User: I want to learn what improves a nanobody against one target, a DNA-binding domain of the excisionase family from Lactobacillales. Here are the two starting sequences.
Target: MYYTVQQTAENLEIELGYLMHLIQTKQVKTVEVDGEVLLNSAQFDFFLKQRERLLEEYQKYLDEPIPEDIDIKDED
Starting nanobody: EVKLVESGGGLVQPGGSLRLSCAASGSTFGLGNMGWYRQTPGKQRDLVADITTGGSTVYGDSVKGRFTISRDNTKNTVYLQMNSLKPEDTAVYYCYGEIPFEGLYWGQGTQVTVSS

A model of the two together, with the target as the first chain:
């Protein structure tokens, strides 16, 4: 499926400026049809998976059980 | 939250050089690309340079060959060497750090003024 830049930002729930940055830094692929920039949505299936994985890893990094008398350990 | 602190801006004559630095601190887990945008009054921010954690770079067309971006991953610090400066390079330079799939965090901006 192909969506506009604006629609893509809305679908991913990211700021339009961040998506424009990804385009400018060649981190996402675009096509131009009749003067309009479009993005294939399939490339973002991996994006959403990787975001979820990163959030899980970040949560583990911050996850500090608060026992009554125990040390705090950072994830490496 | 990622905190970014820029330094190295100032006033310089045409043909001169400046070196900008930007250090990221705070919640830097997963920090990816870093770089700079610049902004003149009344205009949108323009990409100046971007660098990946692996050292691959992208430059804006107007600065290619004159500016060089680099980074030190152990310090989460990015550098911009600006040579052959022109009056058109006058702008506020904003450092950014990217958390992949989340967004950009921005520094406060540092003024670069190129004038005789």
């Amino acid at each position: 499926m192909y969506y506009t830049v604006q629609q893509t930002a809305e679908n991913l729930e990211i700021e339009l400026g961040y998506l424009m940055h990804l385009i400018q830094t060649k981190q996402v692929k675009t096509v131009e049809v009749d003067g309009e920039v479009l993005l294939n949505s399939a490339q973002f299936d991996f994006f959403l998976k990787q975001r979820e994985r990163l959030l899980e890893e970040y949560q583990k990094y911050l996850d500090e059980p608060i026992p009554e008398d125990i040390d705090i350990k950072d994830e490496d | 939250e990622v905190k970014l602190v820029e330094s190295g801006g100032g006033l310089v004559q045409p043909g001169g050089s400046l070196r900008l630095s930007c250090a990221a601190s705070g919640s830097t887990f997963g920090l990816g690309n870093m770089g700079w945008y610049r902004q003149t009054p009344g205009k949108q921010r323009d990409l100046v340079a971007d660098i990946t954690t692996g050292g691959s770079t992208v430059y804006g067309d107007s600065v290619k060959g004159r500016f060089t971006i680099s980074r030190d991953n152990t310090k989460n610090t990015v550098y911009l060497q600006m040579n052959s400066l022109k009056p058109e390079d006058t702008a506020v330079y904003y450092c950014y750090g990217e958390i992949p799939f989340e967004g950009l965090y921005w520094g406060q901006g540092t003024q670069v003024t190129v004038s005789s």
Where does the nanobody sit?

Model: It sits on a mostly helical face of the target. The structures and the outcomes of all the trials are computed, not measured, and no predicted effect on binding has been tested in the laboratory. In the model, CDR3 does much of the work: Y96 rests on target H21, E98 hydrogen-bonds to Y18, H21 and Q27, F101 packs against F47, Q50 and R51, and L104 covers Y18 and H21. CDR1 adds F29 against Y58, and CDR2 adds D50 and V58 against T25. From the framework, L47 packs on Q24 and T25, while Y37 hydrogen-bonds to H21. Binder numbers count straight along the chain, not by an antibody scheme.

User: The starting design is the first reference, then. Trial 1 is F29→W + D50→A. What happens?

Model: In the reference, F29 packs on target Y58 and D50 on T25. The double mutant is far inferior by the score, so the reference stays. The model gives no trustworthy placement for the new side chains. Tryptophan is bulkier than phenylalanine and alanine removes a charge, so either could disturb the fit; the pair can't be separated.

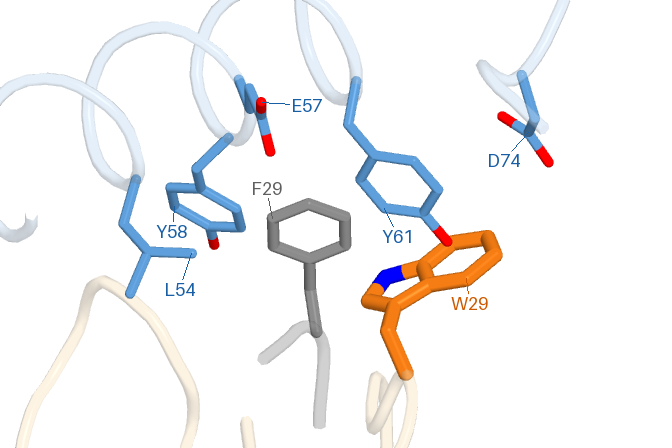
F29→W in CDR1, with the old side chain gray, the new one orange and target residues L54, E57, Y58, Y61 and D74 blue. Each close-up shows one of several predicted models, with close polar atoms joined by dashes; the text follows the consensus of the predictions, so the two can differ.

User: Trial 2 keeps the ring at position 29 but adds a hydroxyl: F29→Y, with S27→A beside it in CDR1.

Model: F29 packs on Y58, while S27 has no lasting contact with the target. By the score this variant is inferior, and the reference is unchanged. Y29 does gain something: a hydrogen bond to the backbone of Y58, plus packing on Y58 and Y61. Meanwhile, binder E98 loses its hydrogen bonds to H21 and Q27. That loss may outweigh the local gain.

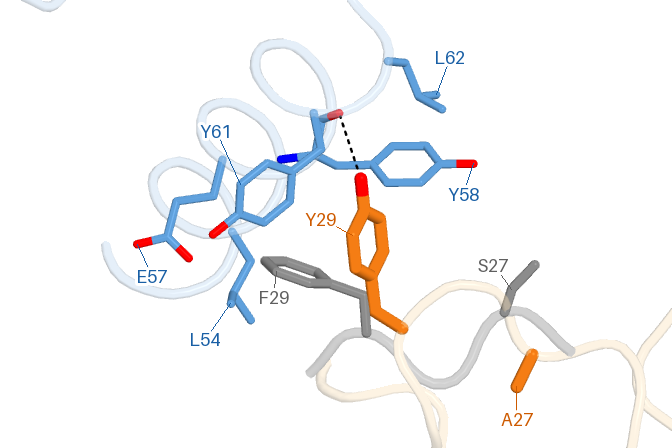
F29→Y and S27→A in CDR1, near target residues L54, E57, Y58, Y61 and L62.

User: Trial 3 moves to CDR3 with Y96→S + F101→L. What do those two residues do beforehand?

Model: Y96 packs on target H21. F101 packs on F47, Q50 and R51, and its backbone hydrogen-bonds to Y18. The score puts the variant far below the reference, which stays in place. The new contacts can't be read with any confidence. Both mutations swap an aromatic ring for something smaller, which probably costs packing, but the share of each is unknown.

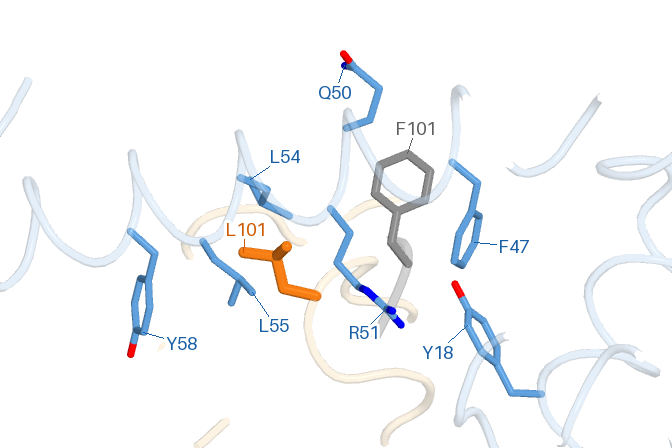
F101→L in CDR3, near target residues Y18, F47, Q50, R51, L54, L55 and Y58.

User: Trial 4 keeps a ring at 101 but puts a charge at 104: F101→Y + L104→K.

Model: F101 has the contacts just described, and L104 packs on target Y18 and H21. The variant is inferior, though not drastically, and the reference holds. Neither new side chain is placed reliably. Lysine's positive charge may suit a greasy packing spot poorly, but tyrosine's added hydroxyl can't be ruled out as a cause.

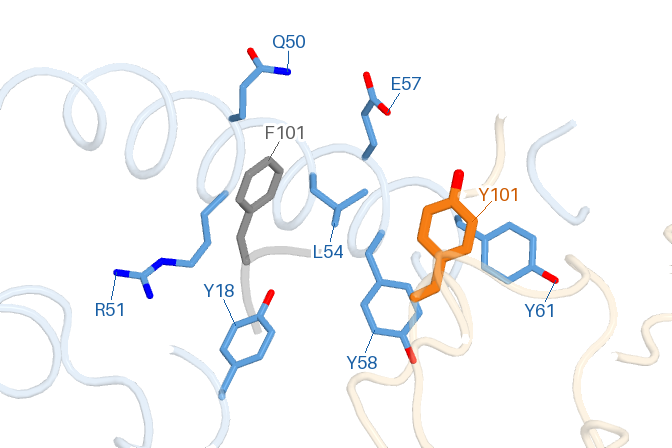
F101→Y in CDR3, near target residues Y18, Q50, R51, L54, E57, Y58 and Y61.

User: Trial 5 is Y96→L + L104→R, so one mutation keeps a nonpolar side chain and the other brings in a charge.

Model: Both old residues lean on target H21, and L104 also reaches Y18. This variant is far inferior, so nothing is carried forward. The model can't settle where the new side chains go. The loss of an aromatic ring at 96 and the arrival of a charge at 104 are both plausible causes, and this trial doesn't choose between them.

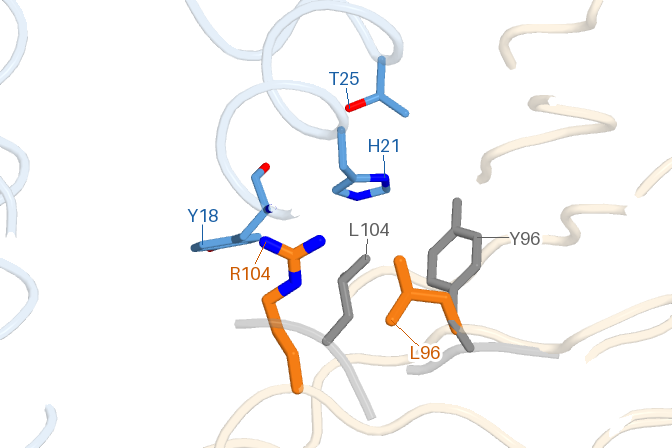
L104→R and Y96→L in CDR3, near target residues Y18, H21 and T25.

User: Trial 6 is E98→Y + F101→V. That touches the hydrogen-bonding residue and the big aromatic one together.

Model: Yes. E98 hydrogen-bonds to target Y18, H21 and Q27 and packs on Y18; F101 packs on F47, Q50 and R51. The result is far inferior by the score, and the reference remains. The new contacts are too uncertain to describe. Losing the acid's charge and shrinking the side chain at 101 could each hurt.

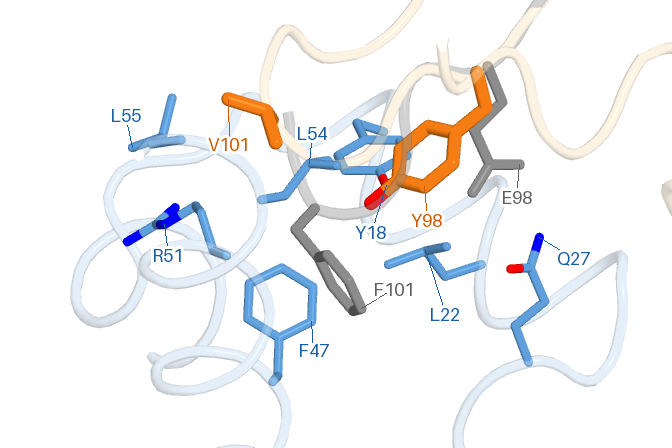
E98→Y and F101→V in CDR3, near target residues Y18, L22, Q27, F47, R51, L54 and L55.

User: Trial 7 is a single mutation, E102→F, also in CDR3. What does E102 contribute?

Model: Very little: it only grazes target Y18. With phenylalanine there, the design is superior by the score and becomes the reference. F102 now packs on R51, L54 and L55. Because the mutation stands alone, the predicted gain belongs to it. A likely reason is that a large nonpolar ring suits the two leucines better than a charged side chain does.

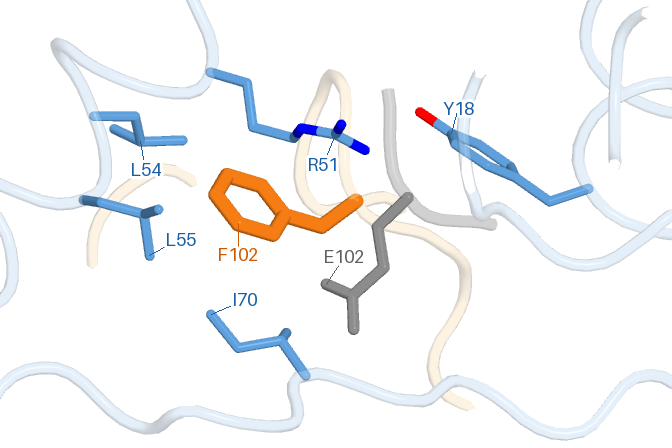
E102→F in CDR3, near target residues Y18, R51, L54, L55 and I70.

User: Trial 8 builds on F102 with T28→V in CDR1 and I99→A in CDR3.

Model: T28 has no steady contact with the target, and I99 brushes Y18 and L54. The pair is superior, so V28 and A99 join the reference. The contacts hardly explain it. V28 shows no steady contact either, and A99 only skims Y18. Elsewhere, E98 begins packing on H21 but gives up its hydrogen bond to Y18, and F29 no longer packs on Y61. Neither mutation can be credited alone.

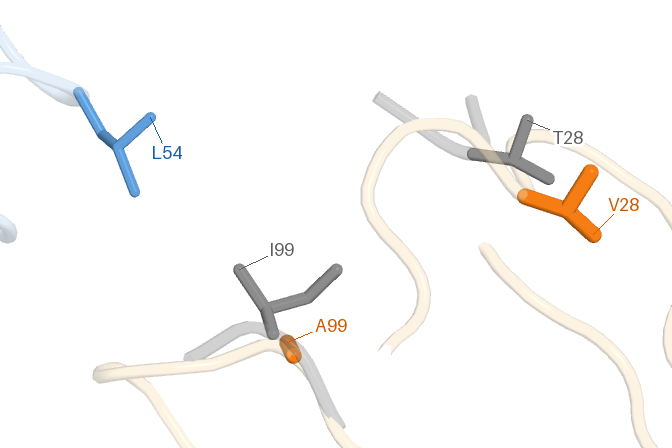
I99→A in CDR3 and T28→V in CDR1, near target residue L54.

User: Trial 9 is E98→D + L104→E. The first keeps the charge but shortens the side chain.

Model: In the current reference, E98 hydrogen-bonds to target H21 and Q27 and packs on H21, while L104 packs on Y18 and H21. The variant is far inferior, and the reference stands. No dependable new contacts emerge. Aspartate may be too short to replace glutamate, and a charge at 104 may spoil nonpolar packing; the two effects are tangled.

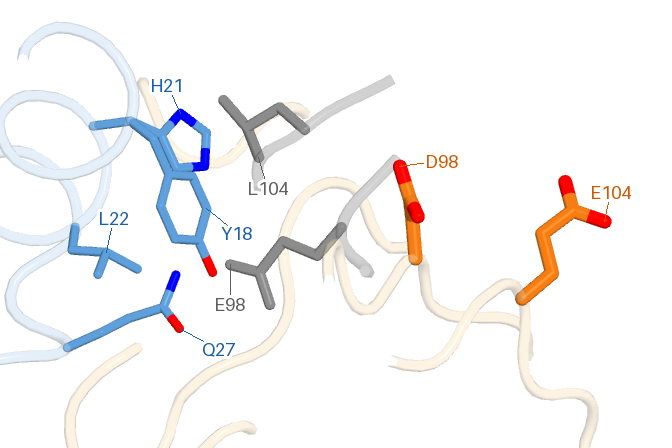
E98→D and L104→E in CDR3, near target residues Y18, H21, L22 and Q27.

User: Trial 10 is D50→G in CDR2 with F102→Y in CDR3. Tyrosine is still aromatic, so what does the score say?

Model: D50 packs on target T25, and F102 packs on R51, L54 and L55. Together the mutations make the design far inferior, so both are dropped. The model offers no reliable view of the new contacts. Glycine removes the whole side chain at 50, while tyrosine adds a polar group beside leucines. Either might matter, so this is not a clean verdict on tyrosine.

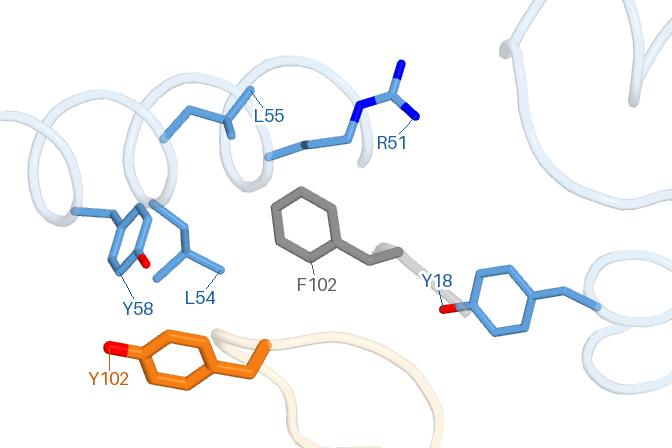
F102→Y in CDR3, near target residues Y18, R51, L54, L55 and Y58.

User: Trial 11 puts two starting residues back, V28→T + F102→E, while A99 stays.

Model: V28 makes no steady contact, and F102 has its packing on target R51, L54 and L55. The score rates the reversal inferior, and the reference keeps V28 and F102. E102 merely grazes I14, Y18 and L55, and T28 touches nothing steadily. Lost nonpolar packing at 102 is the likelier reason, in line with trial 7, though V28→T may contribute.

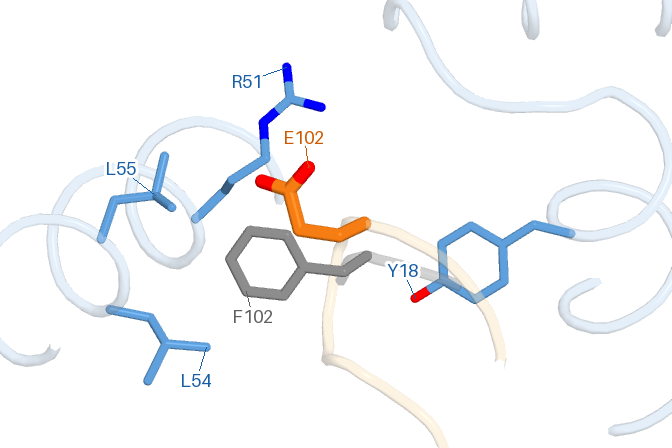
F102→E in CDR3, near target residues Y18, R51, L54 and L55.

User: Trial 12 is G103→K + L104→F. This time position 104 gets a larger nonpolar side chain.

Model: G103 barely meets target Y18, and L104 packs on Y18 and H21. The variant is inferior, and the reference doesn't move. F104 still packs on Y18 and H21, and K103 only skims Y18. The neighbours shift, however: F101 loses its backbone hydrogen bond to Y18 and its packing on F47, while F102 trades R51 for I14, Y18 and F47. The added bulk may disturb the loop, but lysine arrives in the same trial.

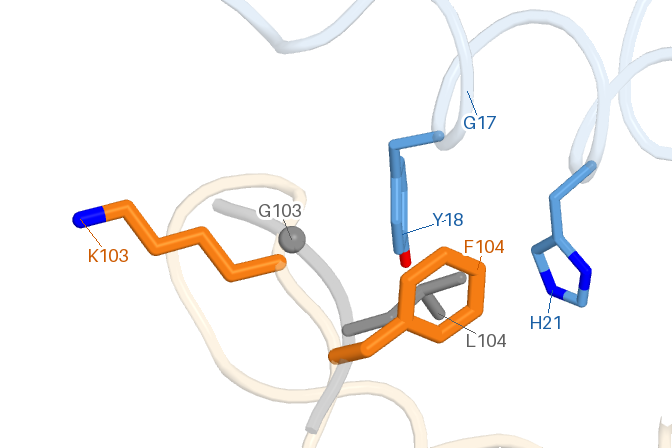
L104→F and G103→K in CDR3, near target residues G17, Y18 and H21.

User: Trial 13 is A99→P + L104→N, again in CDR3.

Model: A99 makes only light contact with target Y18; L104 packs on Y18 and H21. The variant is far inferior by the score, and the reference is kept. Its new contacts can't be trusted. Asparagine is polar where leucine is greasy, and proline is stiff, so either may be to blame.

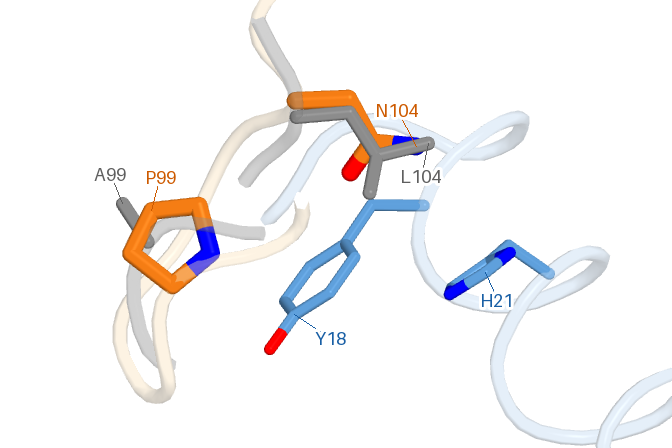
L104→N and A99→P in CDR3, near target residues Y18 and H21.

User: Trial 14 tests F101→I by itself. What is at stake there?

Model: F101 now packs on target F47, Q50, R51 and L54, with its backbone hydrogen-bonded to Y18. Isoleucine proves inferior, so F101 stays in the reference. I101 packs only on L54 and L55, the hydrogen bond to Y18 goes, and F102 loses its contacts with R51, L54 and L55. Since nothing else is mutated, the predicted loss comes from this position. The smaller, non-aromatic side chain probably can't cover the same surface.

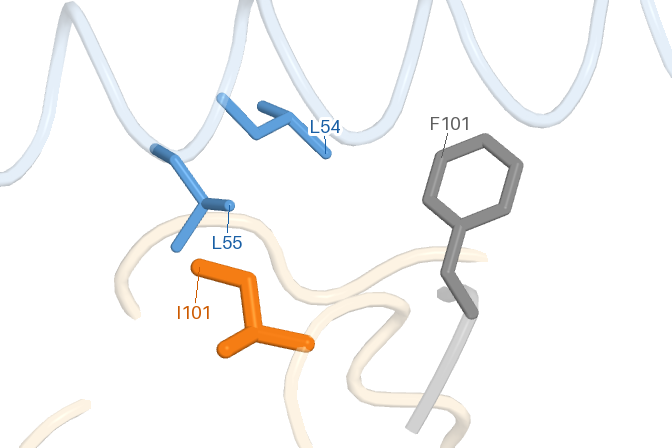
F101→I in CDR3, near target residues L54 and L55.

User: Trial 15 isolates position 104 with L104→S.

Model: L104 packs on target Y18 and H21. Serine alone makes the design far inferior, and the reference retains leucine. S104 merely brushes Y18, and the contact with H21 is gone. The likely reason is simple: serine is small and polar, so it gives up most of leucine's nonpolar packing.

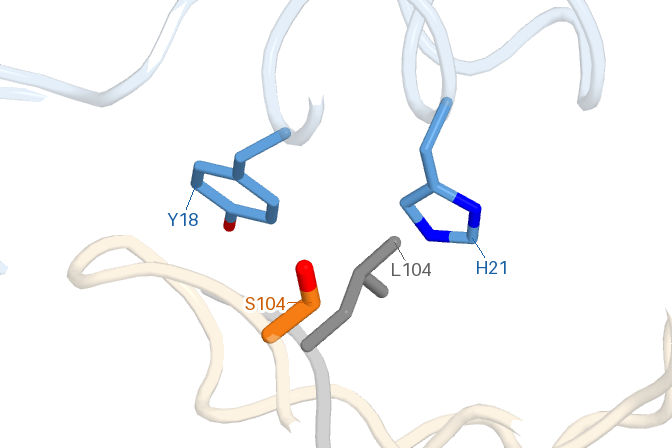
L104→S in CDR3, near target residues Y18 and H21.

User: Trial 16 is S27→T in CDR1 + T53→S in CDR2. Does either residue touch the target?

Model: Neither has a steady contact. The pair is superior by the score, so T27 and S53 enter the reference. The new residues have no steady contact either, so the contacts don't account for the improvement, and it can't be assigned to one mutation.

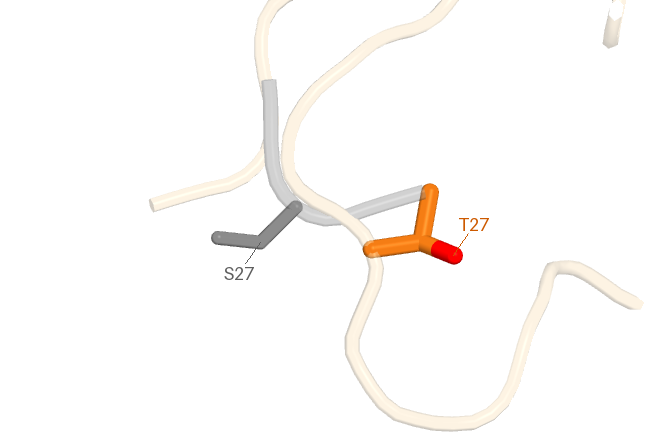
S27→T in CDR1, with no target residue close enough to be drawn.

User: Trial 17 is E98→T + L104→S, which brings serine back at 104 with a second mutation.

Model: E98 hydrogen-bonds to target H21 and Q27 and packs on H21, and L104 packs on Y18 and H21. The double mutant is far inferior, leaving the reference as it was. The new contacts are unclear. Serine at 104 already costs a great deal alone in trial 15, so this result says little about threonine at 98, even though threonine lacks glutamate's charge.

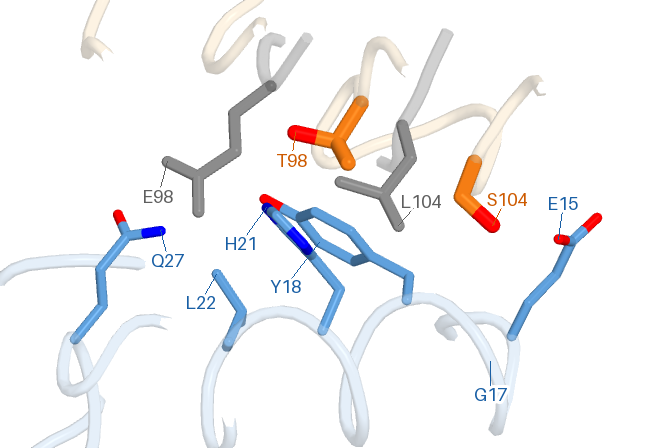
E98→T and L104→S in CDR3, near target residues E15, G17, Y18, H21, L22 and Q27.

User: Trial 18 is V28→W in CDR1 + D50→S in CDR2.

Model: In the reference, V28 packs on target Y61 and D50 on T25. The variant is inferior, so V28 and D50 remain. W28 packs on Y58 instead, and F29 gains contact with L54. Against that, S50 only grazes T25, and Y37 loses its hydrogen bond to Q24. Those losses may outweigh the new packing, but the two mutations aren't separated.

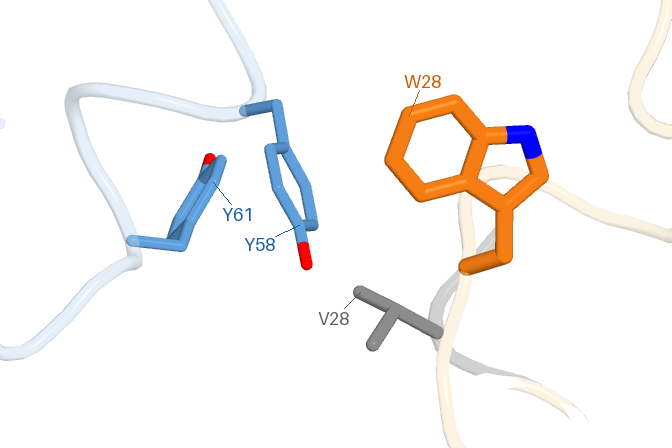
V28→W in CDR1, near target residues Y58 and Y61.

User: Which design is best overall?

Model: It is the reference left by trial 16, which carries S27→T, T28→V, T53→S, I99→A and E102→F.
Final nanobody: EVKLVESGGGLVQPGGSLRLSCAASGTVFGLGNMGWYRQTPGKQRDLVADITSGGSTVYGDSVKGRFTISRDNTKNTVYLQMNSLKPEDTAVYYCYGEAPFFGLYWGQGTQVTVSS
It is far superior to the starting design by the score, and its modelled interface earns moderate confidence.

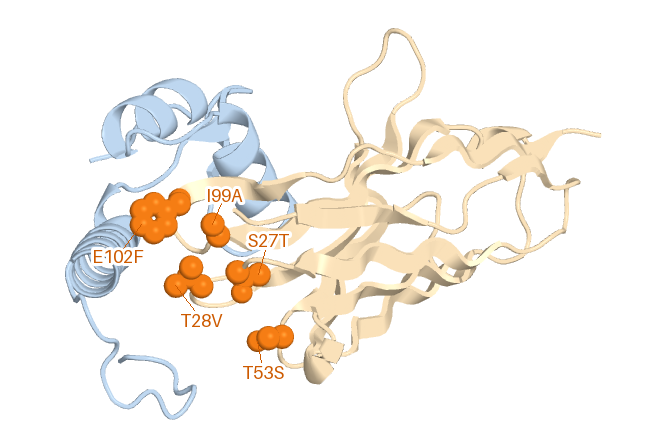
The whole final complex, with the target pale blue, the binder pale orange and the side chains that differ from the start shown as orange spheres.

User: So what does this target want from a binder?

Model: The predictions favor a nonpolar CDR3 surface with one well-placed acid. The clearest evidence comes from single mutations. Position 102 favors phenylalanine over glutamate, against target R51, L54 and L55. Position 101 favors phenylalanine over isoleucine, and no replacement tried there does better. Position 104 favors leucine, which covers Y18 and H21: serine alone is far inferior, and the other polar or charged alternatives also fail to improve the score, though in pairs. Phenylalanine at 104 keeps those contacts yet doesn't help alongside G103→K, so extra bulk is no safe bet.

Other positions are less certain, because their mutations always come in pairs. The predictions favor keeping glutamate at 98 for H21 and Q27, tyrosine at 96 for H21, phenylalanine at 29 for E57 and Y58, and aspartate at 50 for T25. The gains with V28 and A99, and with T27 and S53, are worth keeping, but the contacts don't reveal their cause. What to avoid, on these predictions, is polar or charged side chains at 104, a smaller residue at 101 and a return to glutamate at 102.